# Fitting a nanobody to a helical face of a DUF1492 protein

The surface this nanobody covered was helical, a strip of aliphatic side chains set among acidic residues and lysines. It belonged to a DUF1492 domain-containing protein from Lachnoanaerobculum. Every structure here was predicted, and every binding outcome was inferred from those predictions rather than measured.

Target sequence: MTAKEYLRQLKTLDCLIKAKELEKERLISLAEKVSVSLSEKVQGGSGGGAENAIVDSVDLEKEITADIKKLVELLEEARGFINKLDNERYKAVLSMRYISDMTFETIADTMHYSLGTIHNLHARGLKEFDKVFSEKK

Starting nanobody: EVQLVESGGGLVQPGRSLTLSCAASGFIAGNPQMGWYRQAPGKQRELVAAISSGGTNYADSVKGRFTISRDNAKNSIYLQMNSLRPEDTALYYCARVHRYHGRWVAFYWGQGTQVTVSS

Backbone model:
């Protein structure tokens, strides 16, 4: 696994968690609507839709909790690797990009550098990160 | 591997005080967010107090009576419990926590230490 692939896991996992949170919200909303419909109809044989949505939302919450745990562990590990770099500008760019989830434009504004300079620091920072990351492995 | 070891529980009379300790090891870096949870018989586990770099957080039922603190040199957190009441009777757990979008998520747990408040 490359250093860039490793660091991209942070964003990928955060996006996955957000998607699961939205899915959970939809399941809860569905269960509420089905429960209201069941109250109005009072008919046997079809109540399982609301109960299935509730069970699915509980299972999804367990997945979300596991994914958040994984994200926190990855953030702590990644921060540890970044802190081993010698160059303070590489540390700053990588931390802002991958720990703080900032865009390159925002990083450039914050550090008072051009966007091109930030891209160059990012590329060089990743090379140094890869040395630290590969040495641990 | 993460290990959390609680101590300091026991039997005490109402109105008395107790200090719980939790020794933590196996964390990769930094000052992890930590918390105390409790579980009374027949009830769900609930957050009592949490500590992070941004400060402390308390359940309303213990605010003003309990204080969470941290000793980074010893990798330990503490819960000072004052003015104990029978309803504080519970198994108390140390936990590694994270605040994700306004809610606390716990994902490493100790074995628990029993606190019993009774005459």
């Amino acid at each position: 696994m490359t250093a860039k692939e490793y660091l991209r896991q942070l964003k990928t996992l955060d996006c996955l968690i957000k998607a699961k949170e939205l899915e959970k919200e939809r399941l809860i909303s569905l269960a509420e609507k089905v429960s209201v419909s069941l109250s109005e109809k009072v008919q046997g044989g079809s109540g399982g839709g609301a109960e299935n949505a509730i069970v699915d939302s509980v299972d999804l919450e367990k997945e979300i909790t596991a994914d958040i745990k994984k994200l926190v562990e990855l953030l702590e590990e990644a921060r540890g690797f970044i802190n081993k770099l010698d160059n303070e500008r590489y540390k700053a760019v990588l931390s802002m990009r991958y720990i703080s989830d900032m865009t390159f434009e925002t990083i450039a504004d914050t550090m008072h550098y051009s966007l091109g300079t930030i891209h160059n620091l990012h590329a060089r920072g990743l090379k140094e990160f890869d040395k630290v990351f590969s040495e641990k492995k | 591997e993460v290990q959390l070891v609680e101590s300091g529980g026991g039997l005490v009379q109402p109105g008395r005080s107790l200090t719980l300790s939790c020794a933590a090891s196996g964390f990769i870096a930094g000052n992890p967010q930590m918390g105390w949870y409790r579980q009374a018989p027949g009830k769900q586990r609930e957050l009592v107090a949490a500590i992070s770099s941004g400060g402390t957080n308390y359940a309303d039922s213990v605010k003003g009576r309990f204080t969470i603190s941290r000793d980074n040199a010893k990798n330990s957190i503490y819960l000072q419990m004052n003015s104990l009441r029978p309803e504080d009777t519970a198994l108390y757990y140390c936990a590694r926590v994270h605040r994700y979008h306004g809610r606390w998520v716990a994902f490493y747990w100790g074995q628990g230490t029993q606190v019993t408040v009774s005459s």

Residues are numbered sequentially along each chain, not by an antibody scheme. The target's hydrophobic strip comprised Ile17, Ile64, Ile68, Leu71, Val72 and Leu75. The starting binder met this face mainly through its CDR3 loop, while CDR1 grazed target Glu76. Each variant was built from the best design so far, the incumbent, and compared with it.

## 1. Ile28→Asp/Ala29→Asn

Binder residues Ile28 and Ala29, both in CDR1, only brushed target Glu76. The variant looked like neither a better nor a worse binder in the prediction, so the starting design stayed.

Asp28 rested against target Gly80, while Asn29 hydrogen-bonded to Glu76 and touched Arg79. The pose shifted, adding hydrophobic contacts but costing, among others, the salt bridge from binder Arg103 to target Glu61. Gains and losses may have cancelled.

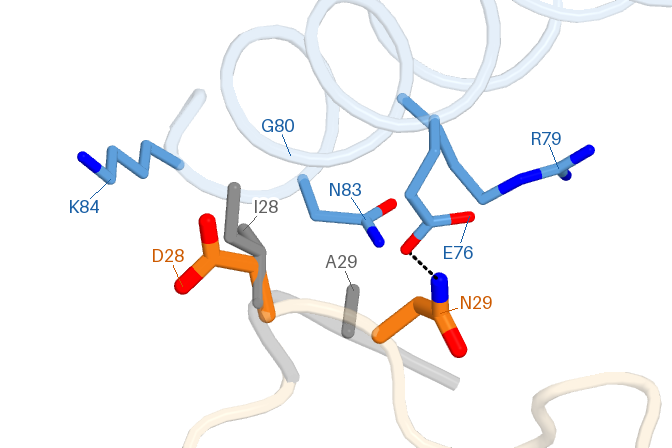
Ile28→Asp/Ala29→Asn near target Glu76, Arg79 and Gly80, with the old binder overlaid on the new pose, old side chains gray, new ones orange and target residues blue. The close-ups each come from a single predicted structure, whose polar contacts are dashed; the discussion ignores those that don't recur across predictions.

## 2. Arg96→Leu/His101→Gln

In CDR3, Arg96 formed a salt bridge with target Glu76, and His101 lay against target Lys18. The predicted outcome was a loss of binding, and the variant was dropped.

It could not be placed reliably on the target. Leucine cannot pair with a carboxylate, a plausible cause, though Gln101 may have contributed.

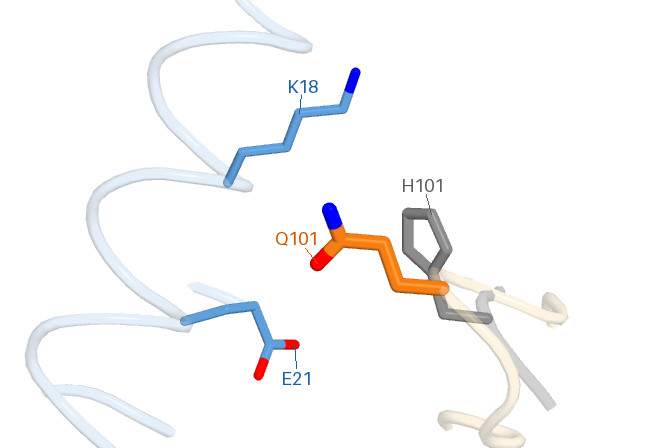
His101→Gln beside target Lys18 and Glu21.

## 3. Ala29→Ser/His98→Tyr

Ala29 in CDR1 scarcely reached target Glu76, and His98 in CDR3 sat on target Val72. For this variant, the interface was predicted to bind far better, making it the incumbent.

Ser29 settled against Glu76, Tyr98 spanned target Val72 and Leu75, and binder Tyr100 gained contact with target Leu71. The larger ring at 98 probably covered the hydrophobic strip more fully, but neither substitution was tested alone.

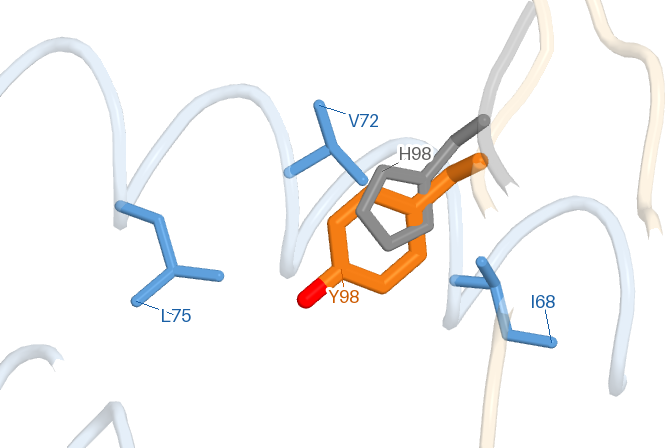
His98→Tyr with target Ile68, Val72 and Leu75.

## 4. His101→Phe/Arg103→Tyr

Binder His101 touched target Lys18. Further along CDR3, Arg103 bridged target Glu21 and Glu61, close to the like charge of Lys24. With both substitutions introduced, binding was expected to weaken sharply, and the incumbent stood.

No dependable pose emerged. Two uncharged aromatic rings may have suited this heavily charged patch poorly.

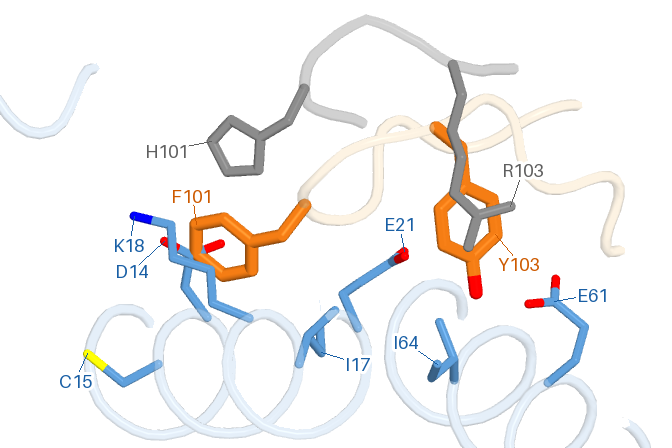
His101→Phe/Arg103→Tyr near target Lys18, Glu21 and Glu61.

## 5. Ser29→Trp/Arg96→Lys/His101→Tyr

Binder Ser29 and Arg96 both engaged target Glu76, while His101 leaned on target Lys18. The variant looked like a far worse binder in the model and was set aside.

Trp29 contacted target Glu76 and Arg79, Lys96 kept the salt bridge, and Tyr101 added a hydrogen bond to Lys18. Binder Tyr108 lost touch with target Lys69, but these contacts did not explain so large a drop.

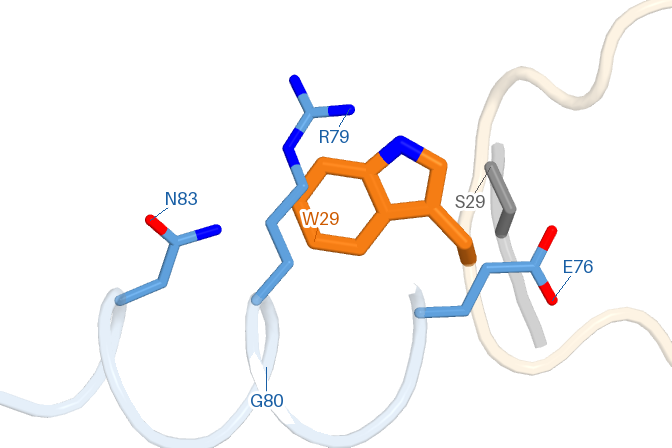
Ser29→Trp beside target Glu76, Arg79 and Gly80.

## 6. His101→Gln/Arg103→Lys/Phe107→Gln

In CDR3, His101 met target Lys18, Arg103 paired with Glu21 and Glu61, and Phe107 covered Lys69 and Val72. The computed outcome was a large loss of binding, leaving the incumbent in place.

The pose was too uncertain to read. Lysine preserved the charge at 103, so charge there was evidently not enough. Putting polar glutamine over target Val72 was one likely cost.

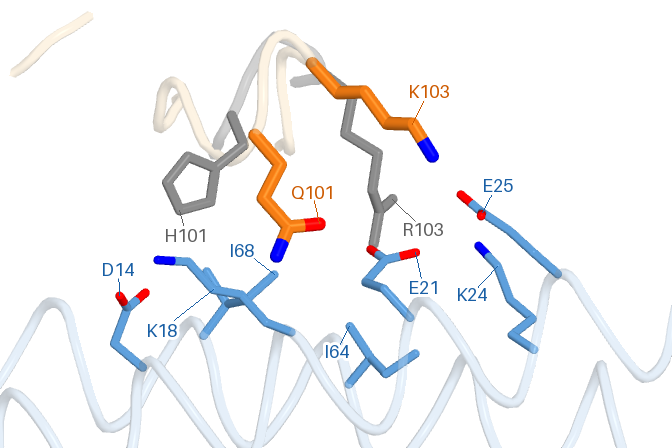
His101→Gln/Arg103→Lys near target Lys18, Glu21 and Lys24.

## 7. Ile28→Thr/Tyr100→Asn

Binder Ile28 skimmed target Glu76. Tyr100 in CDR3 hydrogen-bonded to target Asp14 and lay against Ile17, Glu21, Ile68 and Leu71. For this variant, the modelled interface bound better, and both substitutions were carried forward.

Thr28 hydrogen-bonded to Glu76, and Asn100 did so to Glu21 while still touching Ile68. Binder Tyr98 and Phe107 picked up target Leu71 and Ile68, respectively. The new polar bonds and the neighbouring rings may together have outweighed the lost tyrosine.

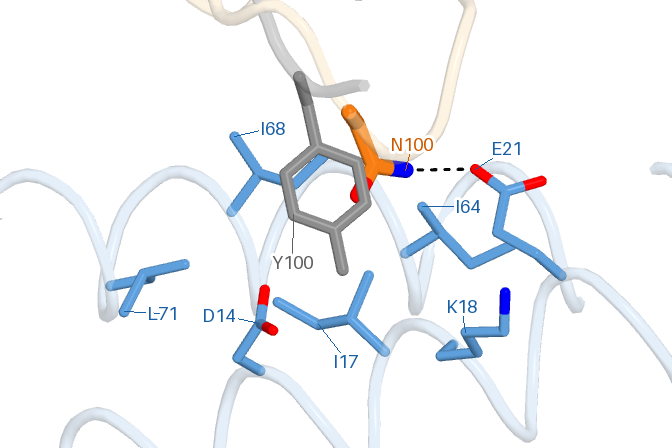
Tyr100→Asn among target Asp14, Ile17, Glu21 and Ile68.

## 8. Arg96→His/Tyr108→Phe

At opposite ends of CDR3, Arg96 paired with target Glu76 and Tyr108 now only grazed target Lys69. Introducing the pair was predicted to weaken binding greatly, so neither was kept.

There was no trustworthy pose. Histidine is shorter than arginine and mostly neutral, making a broken salt bridge a likelier cause than the missing hydroxyl at 108.

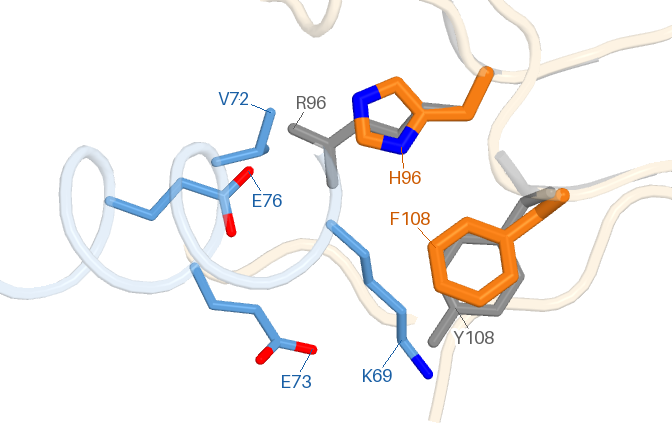
Arg96→His/Tyr108→Phe near target Lys69, Glu73 and Glu76.

## 9. Ser29→Leu/Arg96→Tyr/Arg103→Ile

Binder Ser29 rested on target Glu76, and the two arginines supplied the salt bridges to Glu76, Glu21 and Glu61. The variant looked like a much worse binder in the prediction and was discarded.

Its placement was unresolved. Removing both positive charges probably left those glutamates facing greasier side chains with little to offer them.

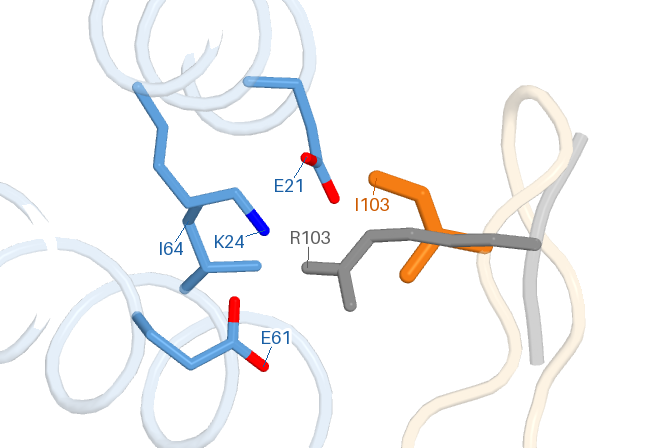
Arg103→Ile near target Glu21, Lys24, Glu61 and Ile64.

## 10. Arg103→His/Phe107→Trp

Binder Arg103 bridged target Glu21 and Glu61, while Phe107 lay across target Ile68, Lys69 and Val72. The predicted outcome was a steep loss of binding, and the incumbent remained.

With no reliable pose, the cause was unclear. Histidine probably gave up the salt bridges, and tryptophan may have been too bulky for the phenylalanine's seat.

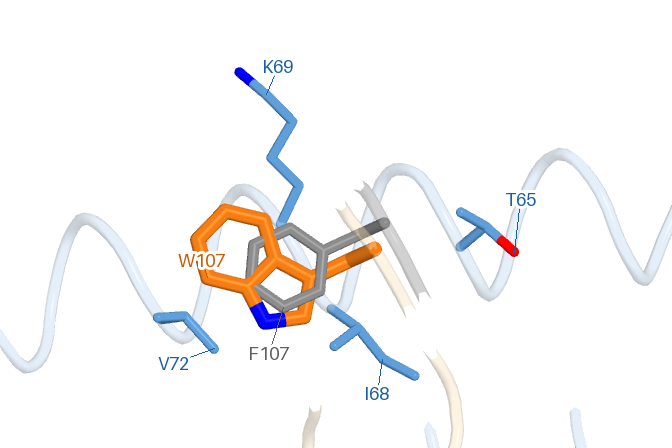
Phe107→Trp with target Thr65, Ile68, Lys69 and Val72.

## 11. Gly30→Asp/Asn100→His/His101→Ser

Gly30 in CDR1 had no lasting target contact. Binder Asn100 engaged target Glu21 and Ile68, and His101 by now hydrogen-bonded to target Asp14 as well as touching Lys18. For this variant, the interface was computed to bind better, and it became the incumbent.

His100 took over the hydrogen bond to Asp14 and nestled against target Ile17, Lys18 and Ile68. Binder Ser101 and Arg103 pressed on Glu21, Tyr98 regained target Leu75, and Asp30 found no steady partner. A polar ring at 100 plausibly suited this mixed patch, although its effect was not isolated.

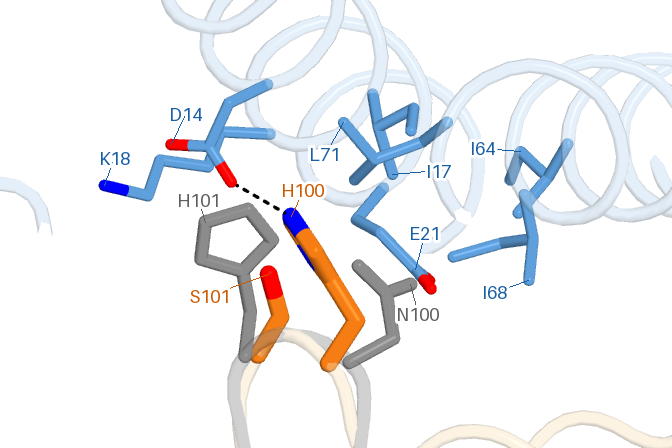
Asn100→His/His101→Ser among target Asp14, Ile17, Lys18 and Glu21.

## 12. Arg103→Gly/Val105→Tyr

In CDR3, Arg103 still bridged target Glu21 and Glu61, and Val105 sat on target Thr65 and Ile68. With these substitutions introduced, binding was expected to stay about the same, so the incumbent was retained.

Gly103 hardly reached Glu21, but Tyr105 hydrogen-bonded to it and contacted target Glu61, Ile64 and Ile68. Binder His100 and Ser101 also gained hydrogen bonds to Glu21. This network apparently compensated for the lost salt bridges.

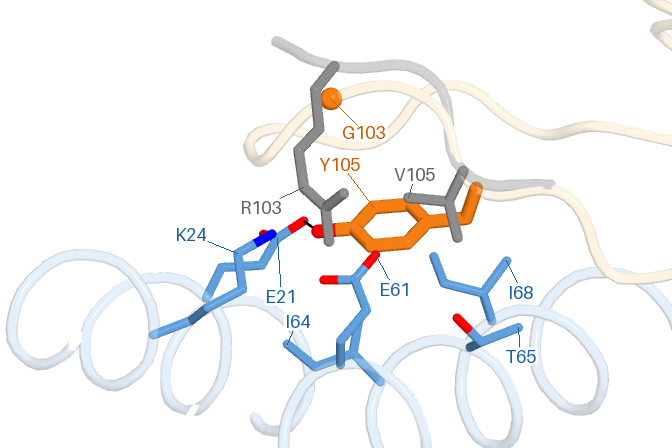
Arg103→Gly/Val105→Tyr with target Glu21, Glu61, Ile64 and Ile68.

## 13. Tyr98→Leu/Val105→Gln/Phe107→Leu

All three CDR3 residues touched target Ile68, and both rings also covered Val72. In the model, the variant looked like a far worse binder and was not kept.

No convincing pose was found. Shrinking two aromatics and making position 105 polar probably stripped away much of the hydrophobic fit.

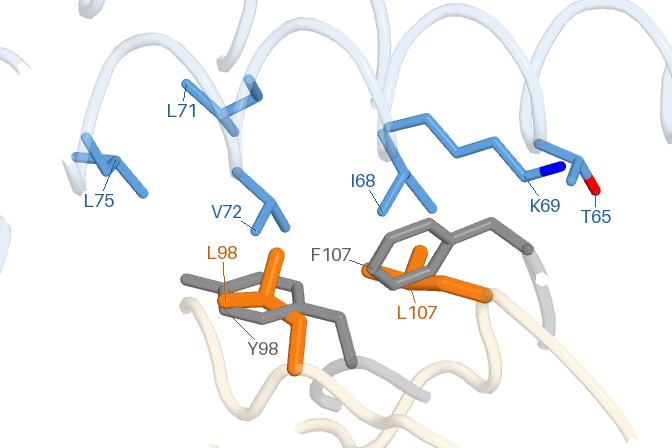
Tyr98→Leu/Phe107→Leu over target Ile68, Lys69, Val72 and Leu75.

## 14. Thr28→Arg/Tyr108→Glu

Binder Thr28 hydrogen-bonded to target Glu76, and Tyr108 leaned on target Lys69. The predicted outcome was no real change in binding, and the incumbent held.

Arg28 lost the hydrogen bond, merely brushing target Glu76 and Glu77. Glu108 formed a salt bridge with Lys69 but sat near target Glu73, so repulsion and the lost bond may have offset the new attraction.

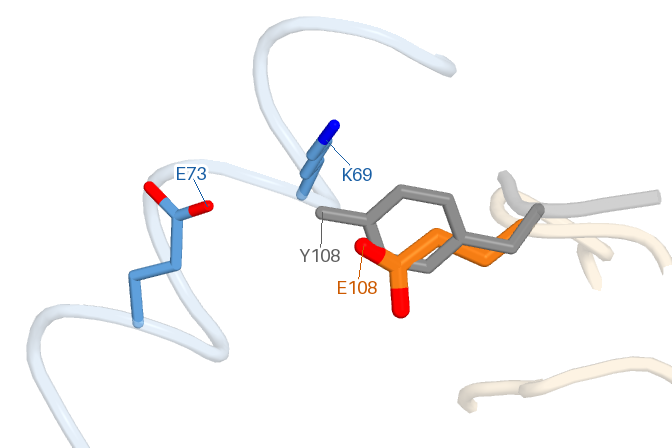
Tyr108→Glu beside target Lys69 and Glu73.

## 15. His100→Met/Phe107→Asn/Tyr108→Ser

Binder His100 hydrogen-bonded to target Asp14, Phe107 covered target Ile68, Lys69 and Val72, and Tyr108 touched Lys69. For this variant, the interface was predicted to bind far worse, so the incumbent stayed.

Its contacts could not be assigned with confidence. Losing three rings probably removed substantial packing, and methionine could not donate histidine's hydrogen bond.

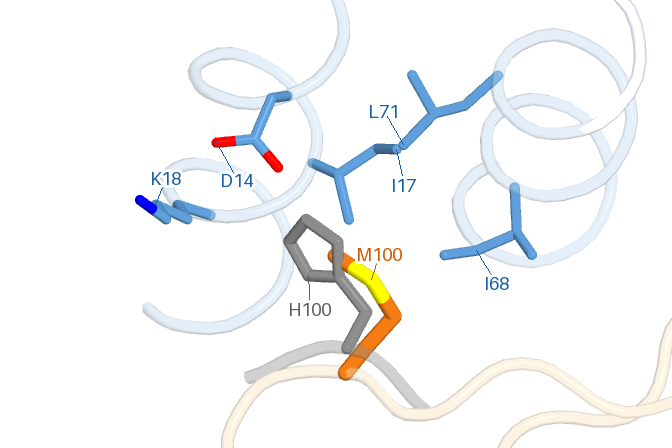
His100→Met near target Asp14, Ile17, Lys18 and Ile68.

## What this target wants from a binder

The best design was variant 11, predicted to bind far better than the start, with a confidently modelled interface. Relative to the start, it carried Ile28→Thr/Ala29→Ser/Gly30→Asp/His98→Tyr/Tyr100→His/His101→Ser.

Final nanobody: EVQLVESGGGLVQPGRSLTLSCAASGFTSDNPQMGWYRQAPGKQRELVAAISSGGTNYADSVKGRFTISRDNAKNSIYLQMNSLRPEDTALYYCARVYRHSGRWVAFYWGQGTQVTVSS

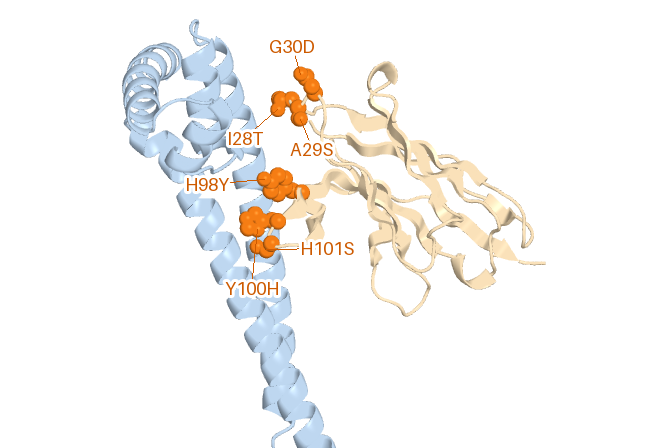
The final complex, with the target pale blue, the binder pale orange and side chains that differ from the start as orange spheres.

Because substitutions always came in groups, preferences at single positions remain inferences. The predictions favored aromatic cover for the target's hydrophobic strip, with binder Tyr98 and Phe107 over target Ile68 and Val72, and binder Val105 alongside. They also favored polar partners for the flanking acids: binder Arg96, Thr28 and Ser29 around target Glu76, His100 at target Asp14, and a small Ser101 beside target Glu21. Target Glu21 and Glu61 were served about equally by binder Arg103 or by Tyr105 combined with Gly103.

The predictions argued against replacing binder Arg96 or Phe107, since every variant that changed either lost ground. They also disfavored large aromatics at 101 and removing Arg103 without giving its glutamates another partner. Positions 28 and 108 appeared more tolerant, though adding charges there brought no predicted gain.